The surface that this nanobody covers on its target, a DUF4365 domain-containing protein from Flavobacterium, is largely helical, with a short strand and a loop alongside. It mixes aromatic and aliphatic side chains with polar and acidic ones.

The target sequence: MTNRNPNIKTEFQGVRFVQGVVQDNHSIFQNLSRENDQGNDCYIEFVRNGLATNYGIFVQIKSGDSYKDSLGYKFTADKAHLEYWNQGLNLTVGIVFDPEIKKAFWVDVTSYLTSRPDIFTQSYHTIRVDKANEFSEATFPAFIEYCFSFRQLFSSYEKFGRALEWFANIDNSSMDILDKVST

The starting nanobody, numbered sequentially rather than by an antibody scheme: QVQLQESGGGLVQAGGSLRLSCAASGQTSSILMMGWFRQAPGKEREFVALIFWISGSAYYADSVQGRFTISRDNAETTVYLQMNSLKPEDTAVYYCAAQDVSRGTNGFTYHYWGQGTQVTVSS

Backbone model:
Amino acid sequence: MTNRNPNIKTEFQGVRFVQGVVQDNHSIFQNLSRENDQGNDCYIEFVRNGLATNYGIFVQIKSGDSYKDSLGYKFTADKAHLEYWNQGLNLTVGIVFDPEIKKAFWVDVTSYLTSRPDIFTQSYHTIRVDKANEFSEATFPAFIEYCFSFRQLFSSYEKFGRALEWFANIDNSSMDILDKVST
Amino acid sequence: QVQLQESGGGLVQAGGSLRLSCAASGQTSSILMMGWFRQAPGKEREFVALIFWISGSAYYADSVQGRFTISRDNAETTVYLQMNSLKPEDTAVYYCAAQDVSRGTNGFTYHYWGQGTQVTVSS
């Protein structure tokens, strides 16, 4: 309550926390600067068995009390960011840092957007972040295995037919006409 | 759609062992991971163990590390939980769960759950 610039301090705390987890587990953290924006975007390249893997993920970090409510943690983004991530070929992960308890939690944005084509009519959207997705030194090995397993399984979805089967299983009220015709 | 069938629960003396099984059937080709959770009366469901299907890597809650082992049978899409050195505080309903990447994942969320199997550890 006494910090005059709480958003700036909180932002640095979140980035520093994530960087520490990554580096303590010997992976590569690359803080990405955007033009006119000193945001929380970063790239994590995984090191496995002491060897760089040339596999990495994009990460967006949200820090502070505005990313928590009575229902839990939330990752909010505007339509432009959601569309940008939805068009990318790389796995994108959102991380929410809670400065009160100094813990972070993550969400697989790529999978979420693939399953929710209905949200792109909104000017912004909130993705709920499950507390089971703790991002920490202790959980980082499981996080790496998630990302590698996702890559292997998600590559098998590069085929058009599997994407159509996935869309056919969504509630019809959330599907566009083209998805219904193609199934 | 995936169906999970648990078996192997029961009554066991403290210090004893028990092995739970969870058979997955249906469209299992896109399962990313499977796990075990437990819920004691009046408590929230808690994580016990998970195994990544492709790599076979296993991860455990601190409370069971070194005592429980999760494993899989590649041929039959079956996951096991070997529980050794059981304590009365391990008494709970144990649930099997599976994550299907084709259903849109948010990380360590699970789409399919078994009915649960009771494990009771007596002193």

At the outset, the binder's CDR1 and CDR2 lie against the target's helical stretch from P141 to Y157, while CDR3 also reaches the strand at W106 to D108 and the loop at N133. Every structure and binding change here is computed from a model of the interface, and none is measured.

Were the binder to carry G107A, how would it fare against the starting design? Likely far worse. This CDR3 glycine lies lightly against the target's W106, D108, N133 and Y146, and with alanine the complex cannot be modelled reliably. Even a methyl group may be too much here, or the loop may need a backbone shape that only glycine adopts easily.

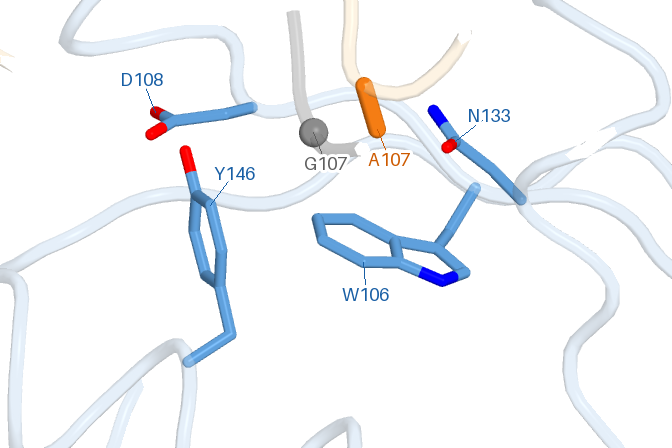
G107A overlaid on the earlier design's pose near target W106, D108, N133 and Y146, with the old side chain gray, the new one orange and target residues blue. Only one of the repeated predictions is pictured each time, with dashes for its possible hydrogen bonds; the text follows the consensus of the predictions, so the two can differ.

How would you describe the impact of G107T on binding? Strongly negative, most likely. The glycine's light contacts again give way to an uncertain placement. Threonine offers a hydroxyl, but its branched side chain would aggravate any crowding or backbone strain.

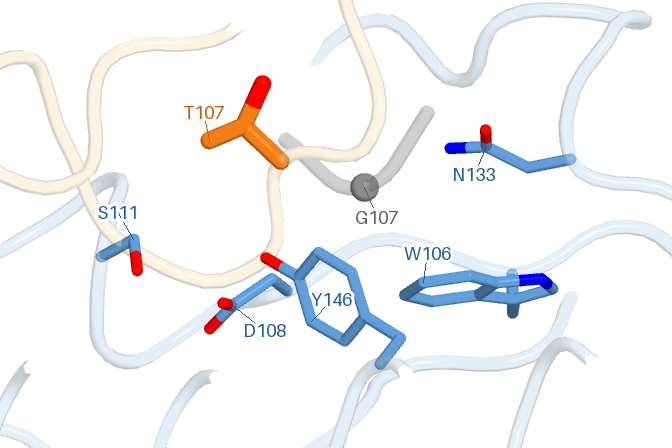
G107T overlaid on the earlier design's pose, with target W106, D108, S111, N133 and Y146.

Does R103E make a stronger binder, a weaker one, or no difference? A stronger binder is predicted. Arginine and glutamate alike only graze the target's S115, so direct contacts do not explain the gain from this CDR3 charge reversal. Elsewhere, the binder's T105 gains packing on target Y146, and its N106 gains side-chain hydrogen bonds to target N133 and the D108 backbone. Binder S30 lets go of target Y157, and binder V101 of target F150. The loop may be settling differently. R103E is carried forward.

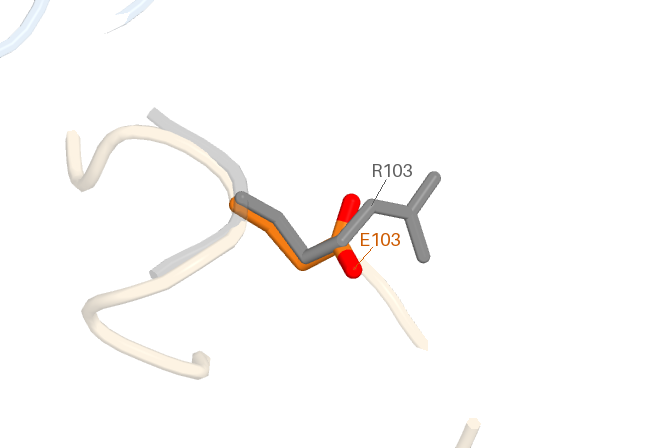
R103E with the old binder overlaid on the new pose, and no target residue near enough to be drawn.

Can the S55Y candidate out-bind the best design so far? In the prediction, yes. The CDR2 serine hydrogen-bonds to the target's E145. Tyrosine gives up that bond, but packs against target F148 and Q152 and hydrogen-bonds to Q152. Its ring and hydroxyl seem well suited to an aromatic and an amide side chain lying one helical turn apart. Binder V101 also gains packing on target Y157, while binder N106 loses a backbone bond to target N133. The best design so far now carries R103E+S55Y.

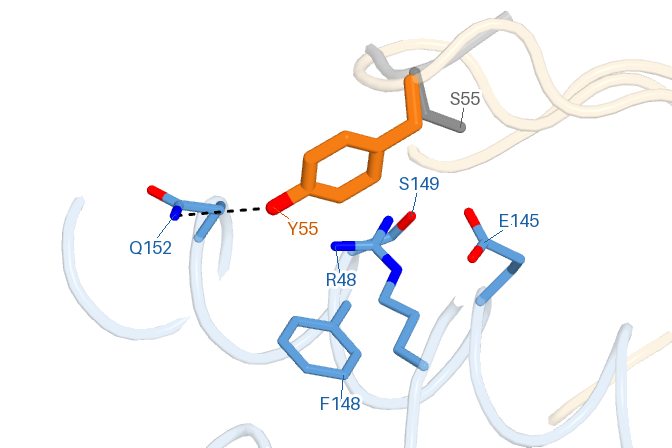
S55Y beside target R48, E145, F148, S149 and Q152.

Is the N106Y candidate a weaker or stronger partner for the target? Weaker, the modelling suggests. This CDR3 asparagine packs on the target's V107 and hydrogen-bonds to its N133 and D108 backbone. Tyrosine instead packs on target Y112 and bonds to S115, holding N133 through its own backbone. Binder V101 also shifts from target F154 and Y157 toward F150. The new contacts apparently do not repay the loss of a compact amide fitted against the strand.

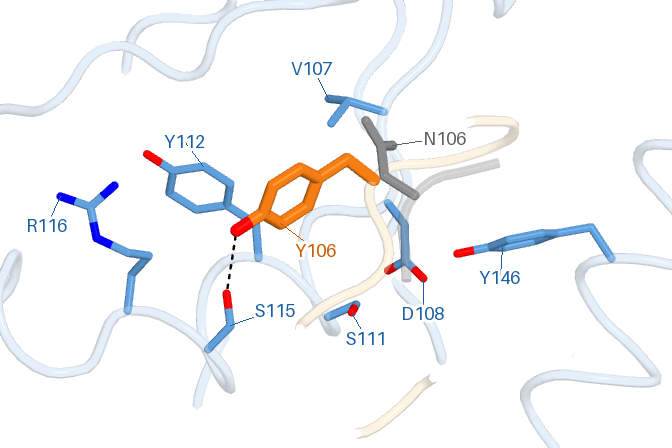
N106Y among target V107, D108, S111, Y112, S115, R116 and Y146.

Would swapping the best design so far for the T109V candidate improve binding? No, it is predicted to be a lateral move. Threonine and valine have nearly the same shape, and both pack on the target's D130, so the hydroxyl at this CDR3 position seems dispensable. Binder N106 regains its backbone bond to target N133, while binder Y55 loses packing on target Q152. Threonine stays.

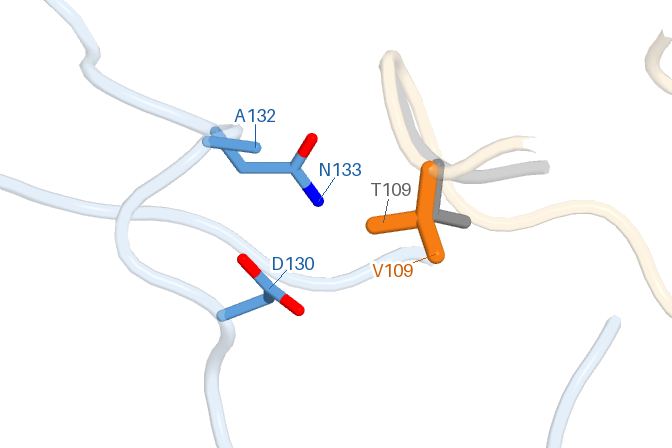
T109V next to target D130, A132 and N133.

If the binder carries L32K, how does it compare with the best design so far? It is expected to fare much worse. The CDR1 leucine rests on the target's Y146, S149 and L153, and the lysine version finds no dependable binding position. Covering a charged amine with this mostly nonpolar patch probably costs hydration that nothing repays.

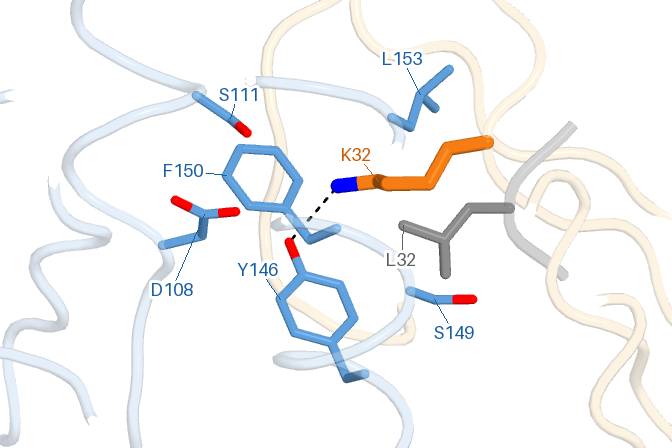
L32K with target D108, S111, Y146, S149, F150 and L153.

What is the impact of S57I on binding? Sharply negative, most likely. The CDR2 serine both packs on and hydrogen-bonds to the target's E145, whereas isoleucine only packs. Binder Y55 also loses packing on target Q152, and binder V101 on target F154 and Y157. A plausible cause is that the carboxylate now faces a bulky hydrocarbon where it had a small hydrogen-bond donor.

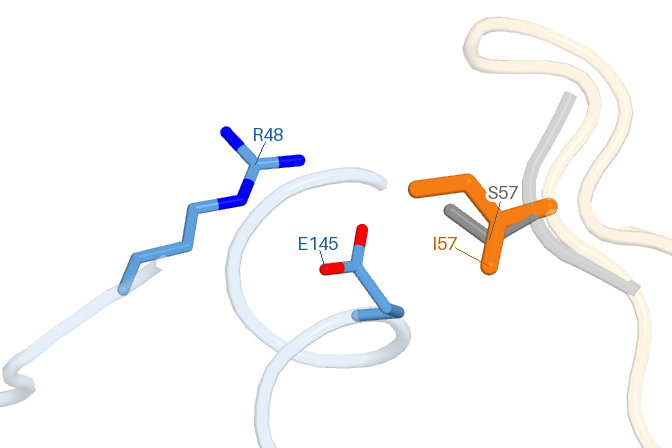
S57I beside target R48 and E145.

Where does V101N belong: stronger binder, weaker binder, or no change? It is predicted to be a far weaker binder. This CDR3 valine packs against the target's L153, F154 and Y157, and asparagine keeps only L153. Binder S102 also leaves target Y157, and binder T105 loses hydrogen bonds to target S111 and Y146. A polar amide seems a poor match for this hydrophobic end of the helix, and the disturbance appears to spread along the loop.

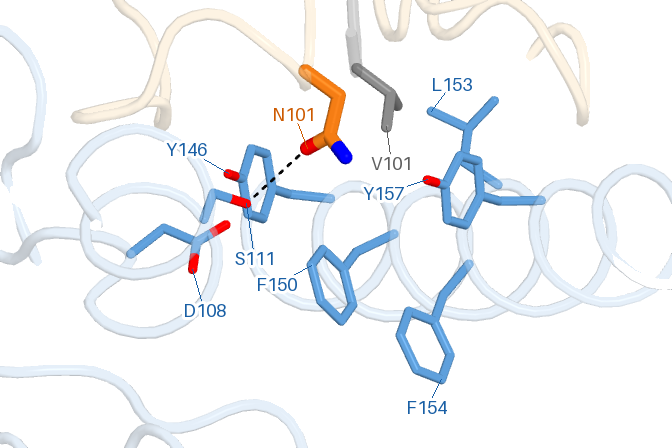
V101N with target Y146, F150, L153, F154 and Y157 among the residues drawn.

Can the G107D candidate outdo the best design so far? No, it falls far short in the prediction. By now the glycine's backbone hydrogen-bonds to the target's Y146, and aspartate leaves no trustworthy model of the complex. Since alanine and threonine also lose heavily, the likely problem is having a side chain at all, more than its charge.

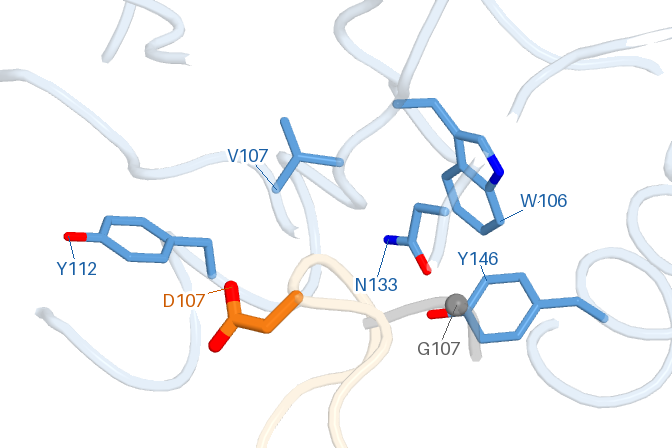
G107D overlaid on the earlier design's pose, with target W106, V107, Y112, N133 and Y146.

Does F108N make the binder a weaker or stronger partner? Much weaker, it appears from the modelling. The CDR3 phenylalanine packs on the target's W106, A132 and A142, while its backbone bonds to target N133. With asparagine, the binder's placement becomes uncertain. The ring spans strand, loop and helix, a nonpolar junction that a smaller, polar group probably cannot fill.

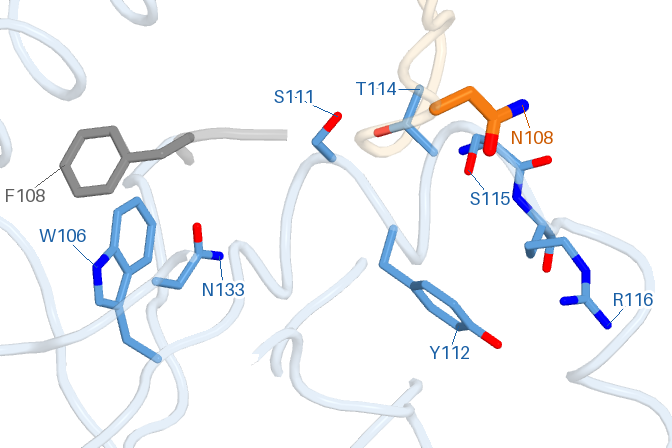
F108N overlaid on the earlier design's pose, with target W106, S111, Y112, S115 and N133 among the residues drawn.

Would adopting I31T improve on the best design so far? No, a major setback is predicted. This CDR1 isoleucine only brushes the target's L153, yet threonine yields no convincing bound arrangement. So slight a contact does not explain the loss. Isoleucine may support the loop that presents its neighbor L32, but that is conjecture.

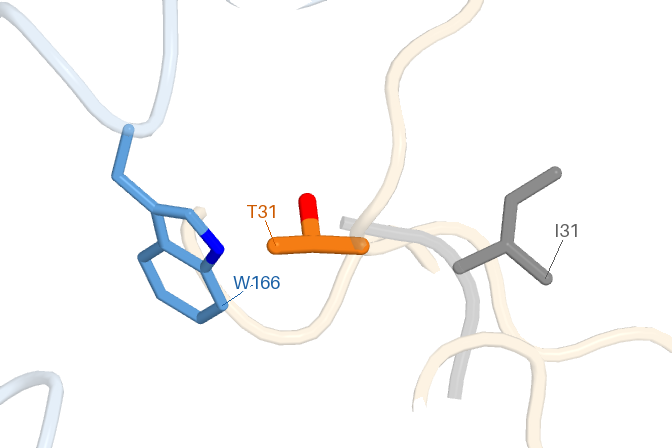
I31T shown with target W166.

Were the binder to carry Y55L, how would it fare? Likely far worse than the best design so far. Tyrosine packs on the target's F148 and Q152 and hydrogen-bonds to Q152. Leucine keeps F148 and touches S149, but loses Q152 altogether. Binder V101 also parts from target F154, and binder S102 from target Y157. Serine and tyrosine each find a polar partner from this position, which suggests that hydrophobic packing alone is not enough.

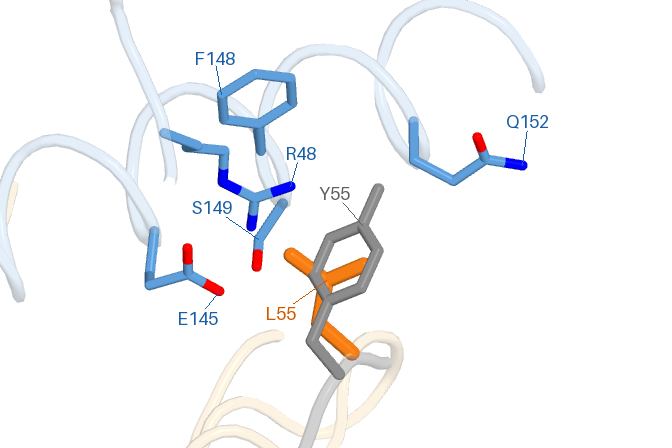
Y55L beside target R48, E145, F148, S149 and Q152.

How would you describe the effect of Y59V on binding? Negative, most likely. This CDR2 tyrosine lies across the target's P141, A142 and E145 and hydrogen-bonds to the P141 backbone. Valine, shorter and without a hydroxyl, reaches only A142. Binder F52 loses its own contact with target A142, and CDR3 rearranges, gaining backbone bonds to target D108 and Y112 while binder V101 trades target F154 and Y157 for F150. The tyrosine probably helps hold this edge of the interface in place.

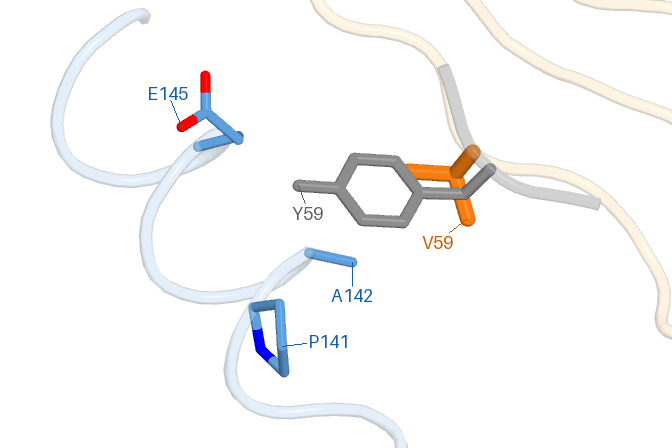
Y59V next to target P141, A142 and E145.

Which bin fits G104D: stronger, weaker or unchanged? Much weaker binding is expected. This CDR3 glycine just skims the target's S111 and S115, and the aspartate version cannot be placed with any assurance. Those light contacts explain little. Lost backbone freedom, crowding or the added charge could each be responsible, and a single replacement cannot separate them.

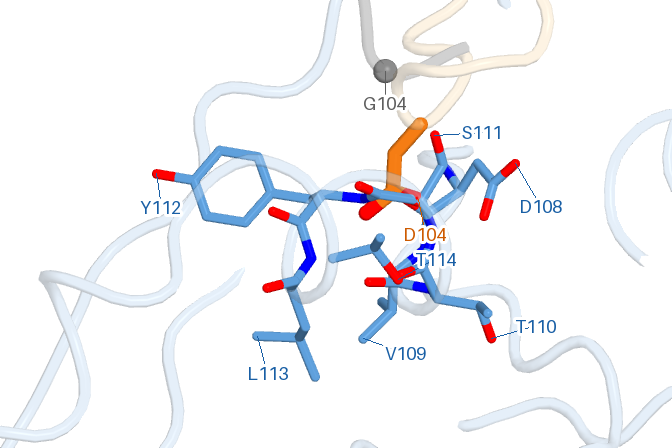
G104D overlaid on the earlier design's pose, with target D108 through T114.

Can the Q99L candidate out-bind the best design so far? No, it is predicted to fall well short. Glutamine and leucine both make only marginal contact with the target's Y146, so the cause is not evident at the site itself. Elsewhere, binder Y55 shifts its packing from target Q152 to E145, binder Y59 loses packing on target E145, and binder V101 leaves target F154, although CDR3 gains backbone bonds to target D108 and Y112. Sitting at the base of CDR3, the glutamine may help set the loop's shape.

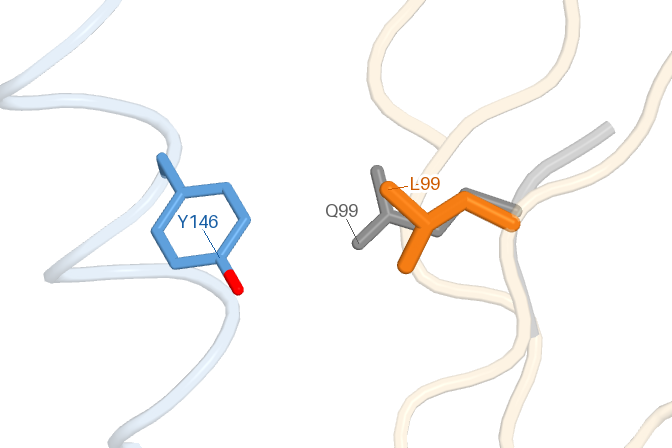
Q99L shown with target Y146.

Is the F108S candidate a weaker or stronger partner for the target? Far weaker, by the prediction. Serine removes the ring that packs on the target's W106, A132 and A142, and no reliable complex emerges. As with asparagine, the backbone could in principle still bond to target N133, which points to the missing nonpolar bulk as the likely cause.

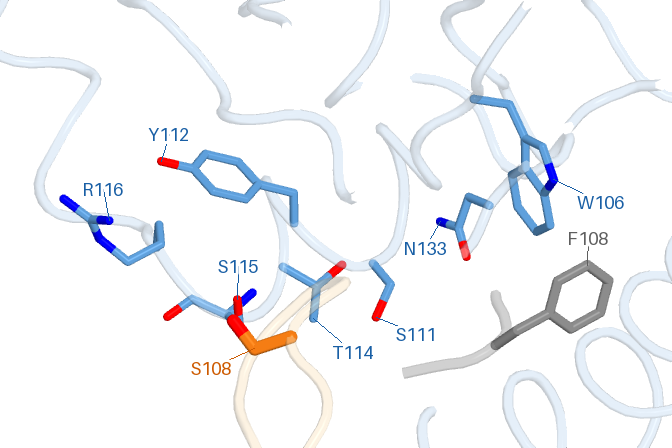
F108S overlaid on the earlier design's pose, with target W106, S111, Y112, S115 and N133 among the residues drawn.

Would exchanging the best design so far for the F108D candidate help? No, the modelled result is a large step back. Aspartate brings a charge to the spot where phenylalanine meets the target's W106, A132 and A142, and the binding position is again unresolved. Neutral asparagine and serine lose heavily too, so loss of the ring is probably explanation enough.

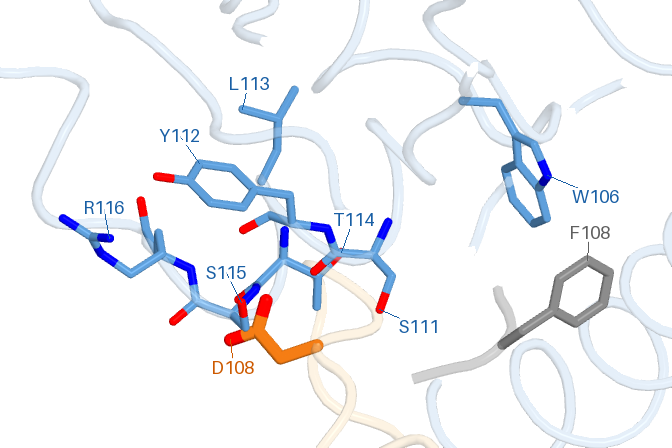
F108D overlaid on the earlier design's pose, with target W106 and S111 through R116.

The best design overall carries R103E+S55Y. It is predicted to bind far better than the starting nanobody, and its modelled interface is moderately confident.

Its sequence: QVQLQESGGGLVQAGGSLRLSCAASGQTSSILMMGWFRQAPGKEREFVALIFWIYGSAYYADSVQGRFTISRDNAETTVYLQMNSLKPEDTAVYYCAAQDVSEGTNGFTYHYWGQGTQVTVSS

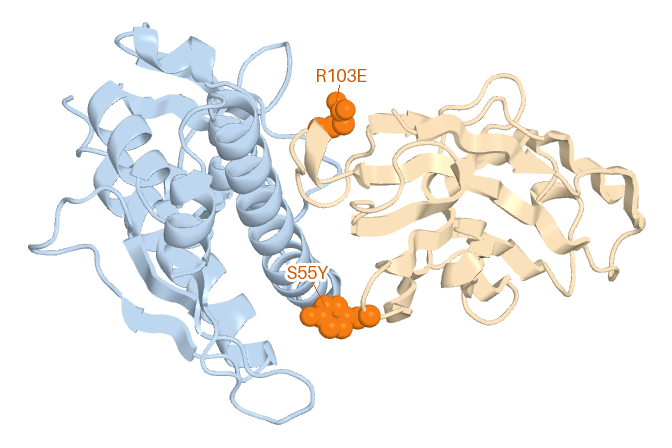
The whole final complex, with the target pale blue, the binder pale orange and the side chains that differ from the start as orange spheres.

Against this target, the predictions favor nonpolar side chains on the hydrophobic patches: binder L32 on target Y146 and L153, binder V101 on target L153, F154 and Y157, and the ring of binder F108 against target W106, A132 and A142. Binder F52 and I54 add packing along the helix, though neither is varied here.

Around those patches, the predictions favor hydrogen-bonding groups of the right reach. In CDR2, these are tyrosine at 55 for target F148 and Q152, serine at 57 for target E145, and tyrosine at 59 for the target's P141 backbone. In CDR3, asparagine at 106 suits the target's strand and N133, beside the untested T105, which bonds to target D108, S111 and Y146. Glutamate is preferred to arginine at binder position 103, for reasons the contacts leave unclear, and position 109 accepts threonine or valine.

The predictions argue against polar or charged replacements on the hydrophobic patches, purely aliphatic ones at the CDR2 hydrogen-bonding positions, and side chains in place of binder G104 or G107. They also favor keeping binder I31 and Q99, which hardly touch the target yet prove costly to change in the modelled candidates.